Side-chain substitutions in a nanobody against dihydrofolate reductase

The target was dihydrofolate reductase from Lapidilactobacillus concavus: MDETMLSYIWAEDRTGVIGDRGRLPWHLPTEMHHFTVLTTGHPIIMGARTFRSFPKGPLPNRRNLVLTHQPAHLLGQGIEVIHDVESIYRMIDAEPAEEFFVIGGNSLFESLLPLVDKLYQTQIDHDYRGDVRMIPIPWNQFELVRQRQLPADGQTPALTFNEYRRIKGKSKVEL

The starting binder was a nanobody of 113 residues: QVQLVESGGGLVQPGRSLRLSCAASGYRSVFLYMAWYRQAPGKQRELVASIMILGSTDYADSVKGRFTISRDNGKNTVYLQMNSLKPEDTAVYYCNVGSGRYWGQGTQVTVSS

This is the structural model for those sequences.
């Protein structure tokens, strides 16, 4: 029985930009709604820099898991602090019914890449200014299972919402 | 629905070696965290060694240099090589997966003259 335990979710522009100076370079309510629909009711995992980019603190209706070496009280209320990637492994093992979403940044994406089951990629058909680009994804280990396209509309660029899953038999960490 | 099959315990003389095995099966193809614990009579269960899916290990101070934990991800199996055994290593050894959630039945290790 195969269950999705770990997913990535991110949005990127035509050149792979995911951020600029600690924030999203775009304001796209439709993309934010897509993110919210997918993650609500699920734990979300992020680095401290990503958490600090939230203007209103922890995202509602989701467990906010923040990887940091800082003490929990320095990040405020309504979060769960984790101090290393190995604690993430233990948490995922302990909660087999949960789908955990990694939402950034790149060091987390890199650290958990051997284990991720699903990829939720939003492609934004625009070029933005950015100083952070998504990490290389080994696309040959994943297959597209769902795609939804929204055409450009006024000042909103075209959006493509891709869902990939890891190909069965492409093992986590060279089994 | 997780099953753990432990083996390799027994009675041995001090200074000898044993190798414990624990094969995990069930709804997971591989666990991210696998560990050995032990419990001596009248004592609390204690961590002996743990190993993560990427190979990172941790050991109790009392076994460092003598015990080696390893895993075979393809078989979802964790091993404990126990060298230079001492009478104080006498305990029931338990396999643990799922970060404390799933435990084996235990295998007795007795180190005695």
């Amino acid at each position: 029985m195969d269950e999705t335990m770990l997913s990535y979710i991110w949005a990127e522009d035509r050149t792979g930009v995911i951020g600029d100076r600690g924030r999203l370079p775009w304001h796209l309510p439709t993309e934010m709604h897509h993110f919210t629909v997918l993650t609500t009711g699920h734990p979300i995992i992020m680095g401290a820099r990503t958490f600090r980019s939230f203007p209103k603190g922890p995202l509602p209706n989701r467990r906010n898991l923040v990887l940091t070496h800082q003490p929990a009280h320095l990040l405020g209320q309504g979060i769960e602090v984790i101090h290393d990637v190995e604690s993430i492994y233990r948490m995922i093992d302990a909660e087999p019914a949960e789908e955990f979403f990694v939402i950034g940044g790149n060091s987390l994406f890199e650290s958990l890449l051997p284990l991720v089951d699903k990829l939720y990629q939003t492609q934004i058909d625009h070029d933005y200014r950015g100083d952070v680009r998504m990490i290389p994804i080994p696309w040959n280990q994943f297959e597209l299972v769902r795609q939804r396209q929204l055409p450009a509309d006024g000042q909103t660029p075209a959006l493509t919402f891709n869902e990939y899953r890891r190909i069965k038999g492409k093992s986590k960490v060279e089994l | 629905q997780v099953q753990l099959v432990e083996s390799g315990g027994g009675l041995v003389q001090p200074g000898r070696s044993l190798r414990l095995s624990c094969a995990a099966s069930g709804y997971r193809s591989v666990f991210l965290y696998m560990a050995w614990y032990r419990q001596a009579p009248g004592k609390q269960r204690e961590l002996v060694a743990s190993i993560m899916i990427l190979g990172s290990t941790d050991y109790a101070d009392s076994v460092k240099g003598r015990f080696t934990i390893s895993r075979d991800n393809g078989k979802n199996t964790v091993y404990l090589q126990m060298n230079s055994l001492k009478p104080e290593d006498t305990a029931v050894y338990y396999c643990n997966v799922g970060s404390g959630r799933y435990w084996g039945q235990g295998t007795q290790v007795t180190v005695s003259s």

The site on the target combined the helical residues E86, Y89, R90, I92, D93, A94, P114 and L115 with loop residues including E3, M5, P96, D117 and K172 to L175. In the starting complex, the binder's first complementarity-determining region (CDR1) lay against target D93, which made backbone hydrogen bonds with binder L32 and Y33. CDR2 covered target Y89, and CDR3 reached target R90, A94 and P96.

Every structure and binding outcome described here was computed, and none was measured. Both chains are numbered sequentially, without an antibody numbering scheme. Each mutant was made from the best design so far, called the baseline, and compared with it.

The first mutant combined F31M, I53L and L54K, and was expected to weaken the complex. In the baseline, F31 of CDR1 rested on target D93, while I53 and L54 of CDR2 both touched target Y89 and V173. The mutant could not be placed reliably on the target. A charged lysine may have suited that nonpolar patch poorly, but the three effects could not be separated.

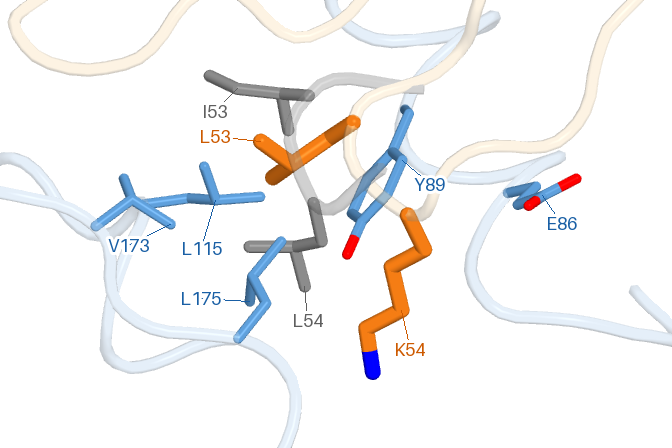
Binder substitutions I53L and L54K near target E86, Y89, L115, V173 and L175, with old side chains in gray, new ones in orange and target residues in blue. In every panel, a dashed line is a polar contact in that particular model; only those that persist from model to model count as bonds in the text.

According to the model, V30P, Y33I and I53V together likely enhanced binding by a large margin. In CDR1, P30 kept the contact with target L175, while I33 retained target R90 and the backbone hydrogen bond to D93 and added packing against E86 and Y89. V53 held target Y89 and L115 but lost V173. Elsewhere, binder R101 gained packing against target A94, and binder S56 lost its hydrogen bond to target E86. Isoleucine may have fitted the helix better and proline may have stiffened the loop, though neither was tested alone. This mutant became the baseline.

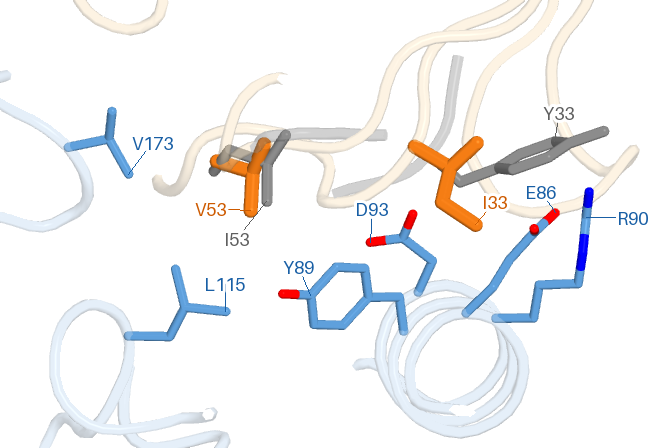
Y33I and I53V with target E86, Y89, R90, D93, L115 and V173.

Applied to that baseline, L32I was predicted to disfavor binding strongly. Both isomers touched target Y89, I92, D93 and L115 and kept the backbone hydrogen bond. Around them, binder M52, V53 and R101 lost packing against target E86, L115 and P96, respectively, although binder R28 and F31 gained contacts. Branching closer to the backbone may have shifted how the loops sat on the helix.

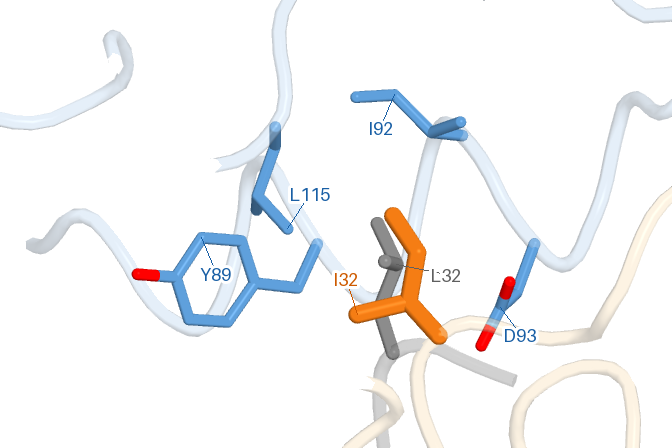
L32I among target Y89, I92, D93 and L115.

With V53L, the nanobody was expected to bind far worse. Valine had lain against target Y89 and L115, whereas leucine kept L115 and exchanged Y89 for V173. The longer side chain perhaps could not settle as closely against the aromatic ring.

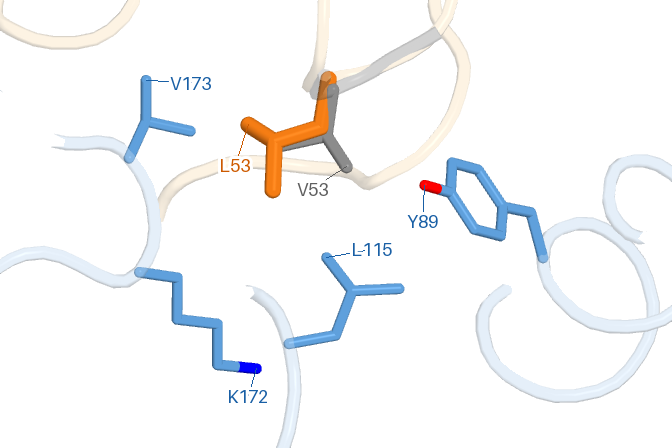
V53L beside target Y89, L115, K172 and V173.

In predicted binding, S29K was an improvement over the baseline. This CDR1 serine had only grazed target E3, M5 and K172. Lysine formed salt bridges with target D117 and E174, donated a hydrogen bond to the backbone of E3 and lay along M5. Its length and positive charge appeared well matched to this acidic edge of the site. Binder F31 also regained target D93, while V53 lost target L115. K29 was carried forward.

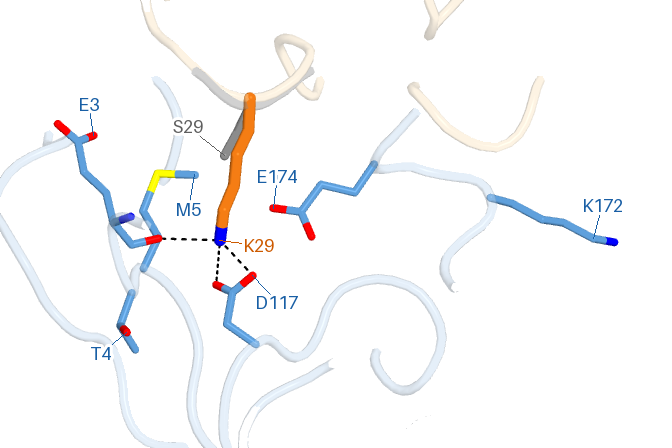
S29K with target E3, T4, M5, D117, K172 and E174.

S99R, in CDR3, was expected to weaken the complex greatly. Serine had fitted against target R90, D93 and A94, and the mutant gave no dependable binding geometry. Arginine was probably too bulky there, and its charge may have been repelled by target R90.

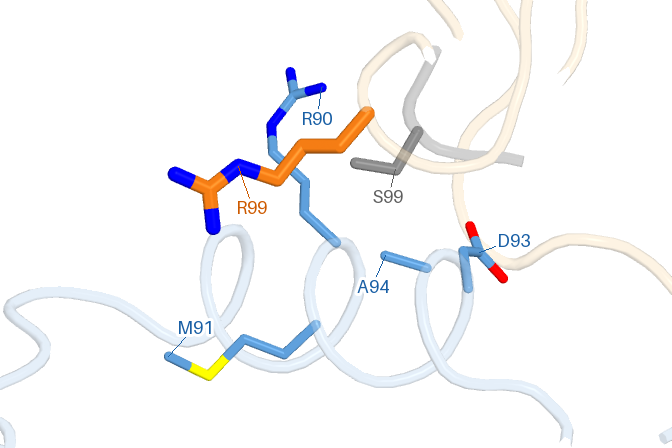
S99R near target R90, M91, D93 and A94.

The model indicated that V53F likely diminished binding. In this baseline valine touched target V173, whereas phenylalanine met L115 and K172 instead. Together with the leucine result, this suggested that a compact side chain suited position 53, although the penalty did not simply grow with size.

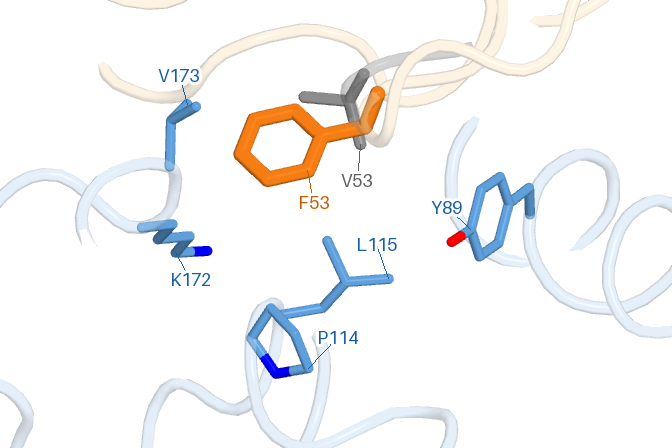
V53F with target Y89, P114, L115, K172 and V173.

Introduced together into CDR1, Y27W, P30W and L32H were computed to disfavor binding heavily. Y27 had made no lasting contact, P30 had touched target V173, and L32 had nestled among target Y89, I92, D93 and L115. No convincing complex emerged for the mutant. A polar histidine in that largely nonpolar setting, or crowding by two tryptophans, could have been responsible.

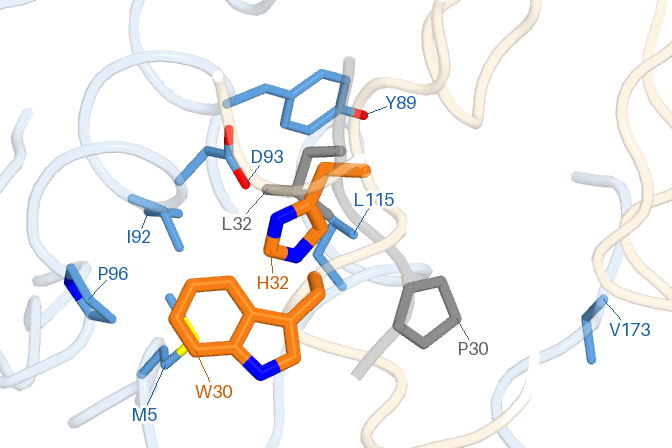
L32H and P30W with target M5, Y89, I92, D93, P96, L115 and V173.

With D58K, the nanobody was predicted to bind better. The CDR2 aspartate had no consistent partner on the target, but lysine formed a salt bridge with target E86, and binder P30 regained contact with target L175. Reversing the charge presumably turned an acidic neighbor into a source of attraction. K58 joined the baseline.

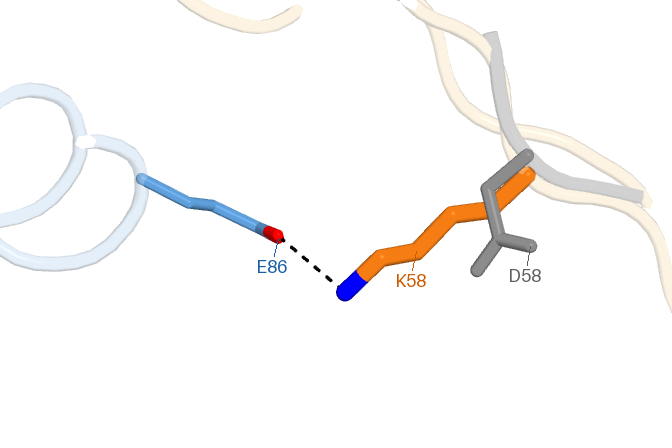
D58K and target E86.

In modelled binding, F31M was a step backward from the new baseline. Methionine touched target D93 as phenylalanine had, but in CDR3, S99 lost target D93 and A94, and R101 lost its hydrogen bond to the D93 backbone. The phenyl ring may therefore have helped to position the neighboring loop.

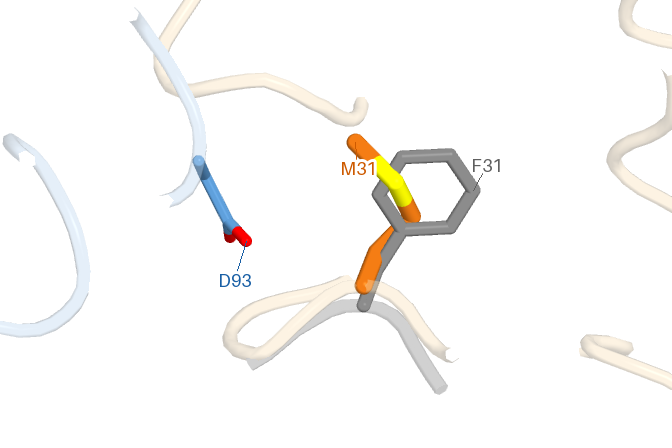
F31M beside target D93.

F31Y was expected to weaken the complex. Tyrosine preserved both the ring and the contact with target D93, yet binder S99 again lost its packing on that residue and R101 its hydrogen bond to it. Aromatic character alone seemed insufficient, perhaps because the added hydroxyl was poorly accommodated.

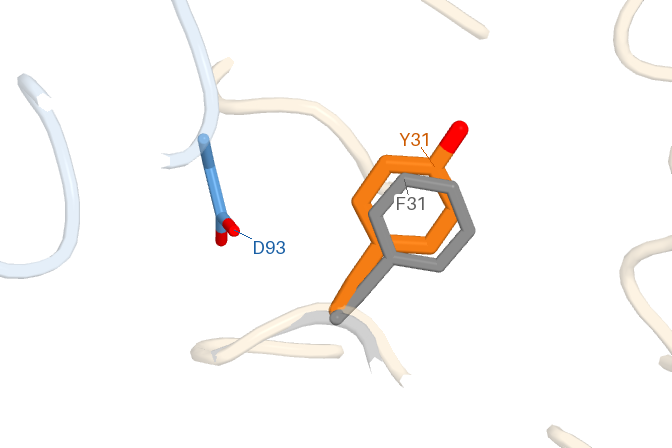
F31Y beside target D93.

By the model's account, the combination of K29L, L32F and G98N likely diminished binding severely. The mutant had no trustworthy placement, so its contacts were unknown. It removed the lysine that paired with target D117, enlarged the side chain lodged between target Y89 and L115, and replaced a CDR3 glycine that had only brushed target D93 and A94. Any of these could have contributed.

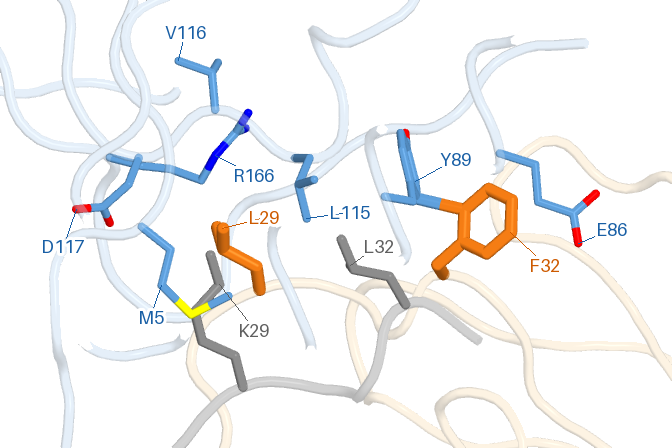
L32F and K29L with target residues including M5, Y89, L115 and D117.

Applied alone to the baseline, K29L was predicted to disfavor binding strongly. Lysine had packed against target M5 and paired with D117, whereas leucine found no stable contact. Binder P30 and S99 also lost target L175 and D93, respectively. Since both serine and leucine fared worse than lysine, charge and reach probably mattered more here than nonpolar bulk.

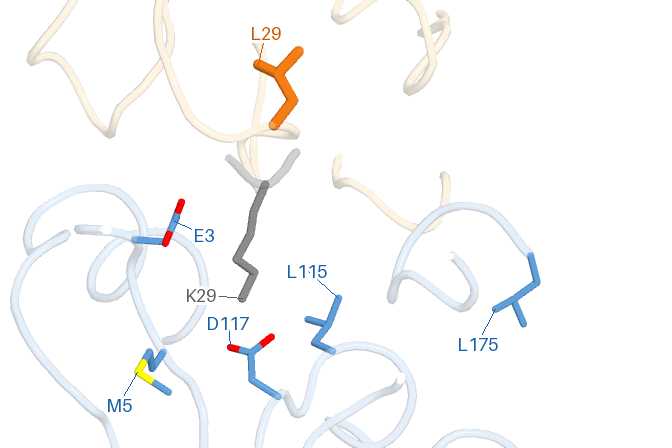
K29L with target E3, M5, L115, D117 and L175.

With F31L, the nanobody was expected to bind worse. Leucine maintained the contact with target D93, but binder V53 lost target Y89, and S99 lost target D93 and A94. All three replacements of F31 thus kept the local contact while loosening CDR3, which suggested a supporting role that depended on the shape of phenylalanine.

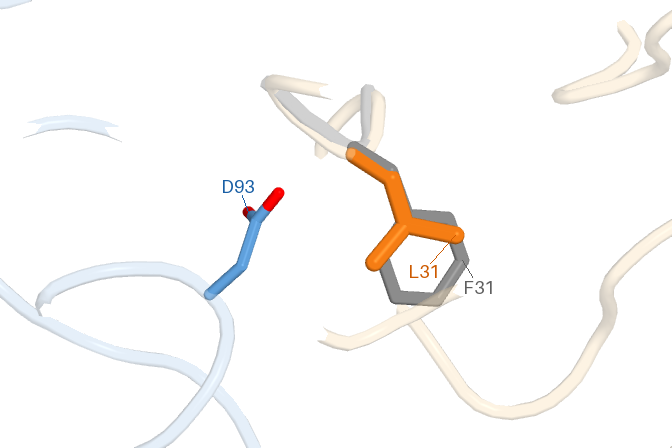
F31L beside target D93.

In computed binding, S99Y was a step back from the baseline. Tyrosine retained target R90 and A94 but gave up D93, and binder P30 lost target L175. As with arginine, a large side chain seemed to fit this stretch of helix less well than serine did.

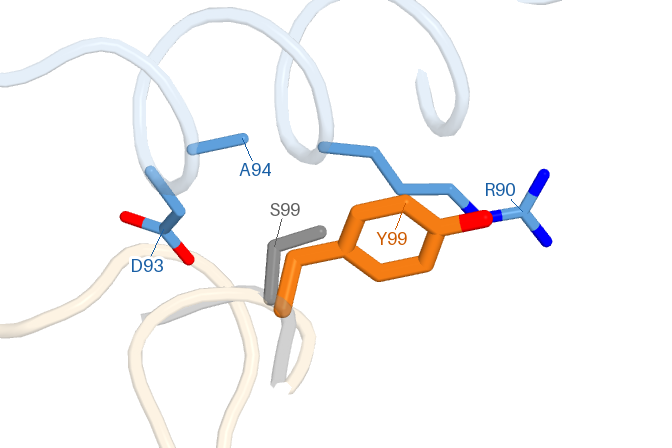
S99Y with target R90, D93 and A94.

The best design overall carried S29K, V30P, Y33I, I53V and D58K. It was predicted to bind far better than the starting nanobody, and its interface was modelled with confidence.

Its sequence was: QVQLVESGGGLVQPGRSLRLSCAASGYRKPFLIMAWYRQAPGKQRELVASIMVLGSTKYADSVKGRFTISRDNGKNTVYLQMNSLKPEDTAVYYCNVGSGRYWGQGTQVTVSS

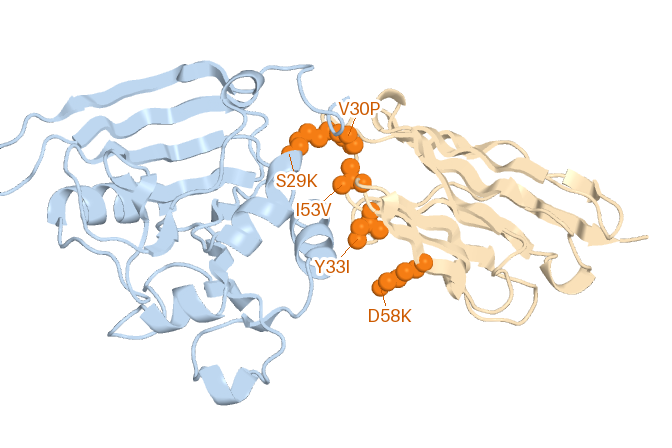
The final complex, with the target in pale blue, the binder in pale orange and the side chains that differ from the start as orange spheres.

For this target, the predictions favored a closely fitted nonpolar center flanked by positive charges. At the center, binder L32 packed against target Y89, I92 and L115, and both L32 and I33 made backbone hydrogen bonds with target D93. A compact V53 lay against target Y89, L115 and V173, and P30 met the target's C-terminal residues, although the gain from P30, I33 and V53 was seen only as a set. At the edges, lysines at binder positions 29 and 58 paired with target D117 and E86, each replacing a residue that had made little contact. Phenylalanine was preferred at binder position 31 and a small serine at 99.

The predictions argued against enlarging binder residues 53 and 99, removing the charge at 29, or assuming that similar side chains were interchangeable. Even L32I and F31Y, which kept their own contacts, were predicted to bind less well.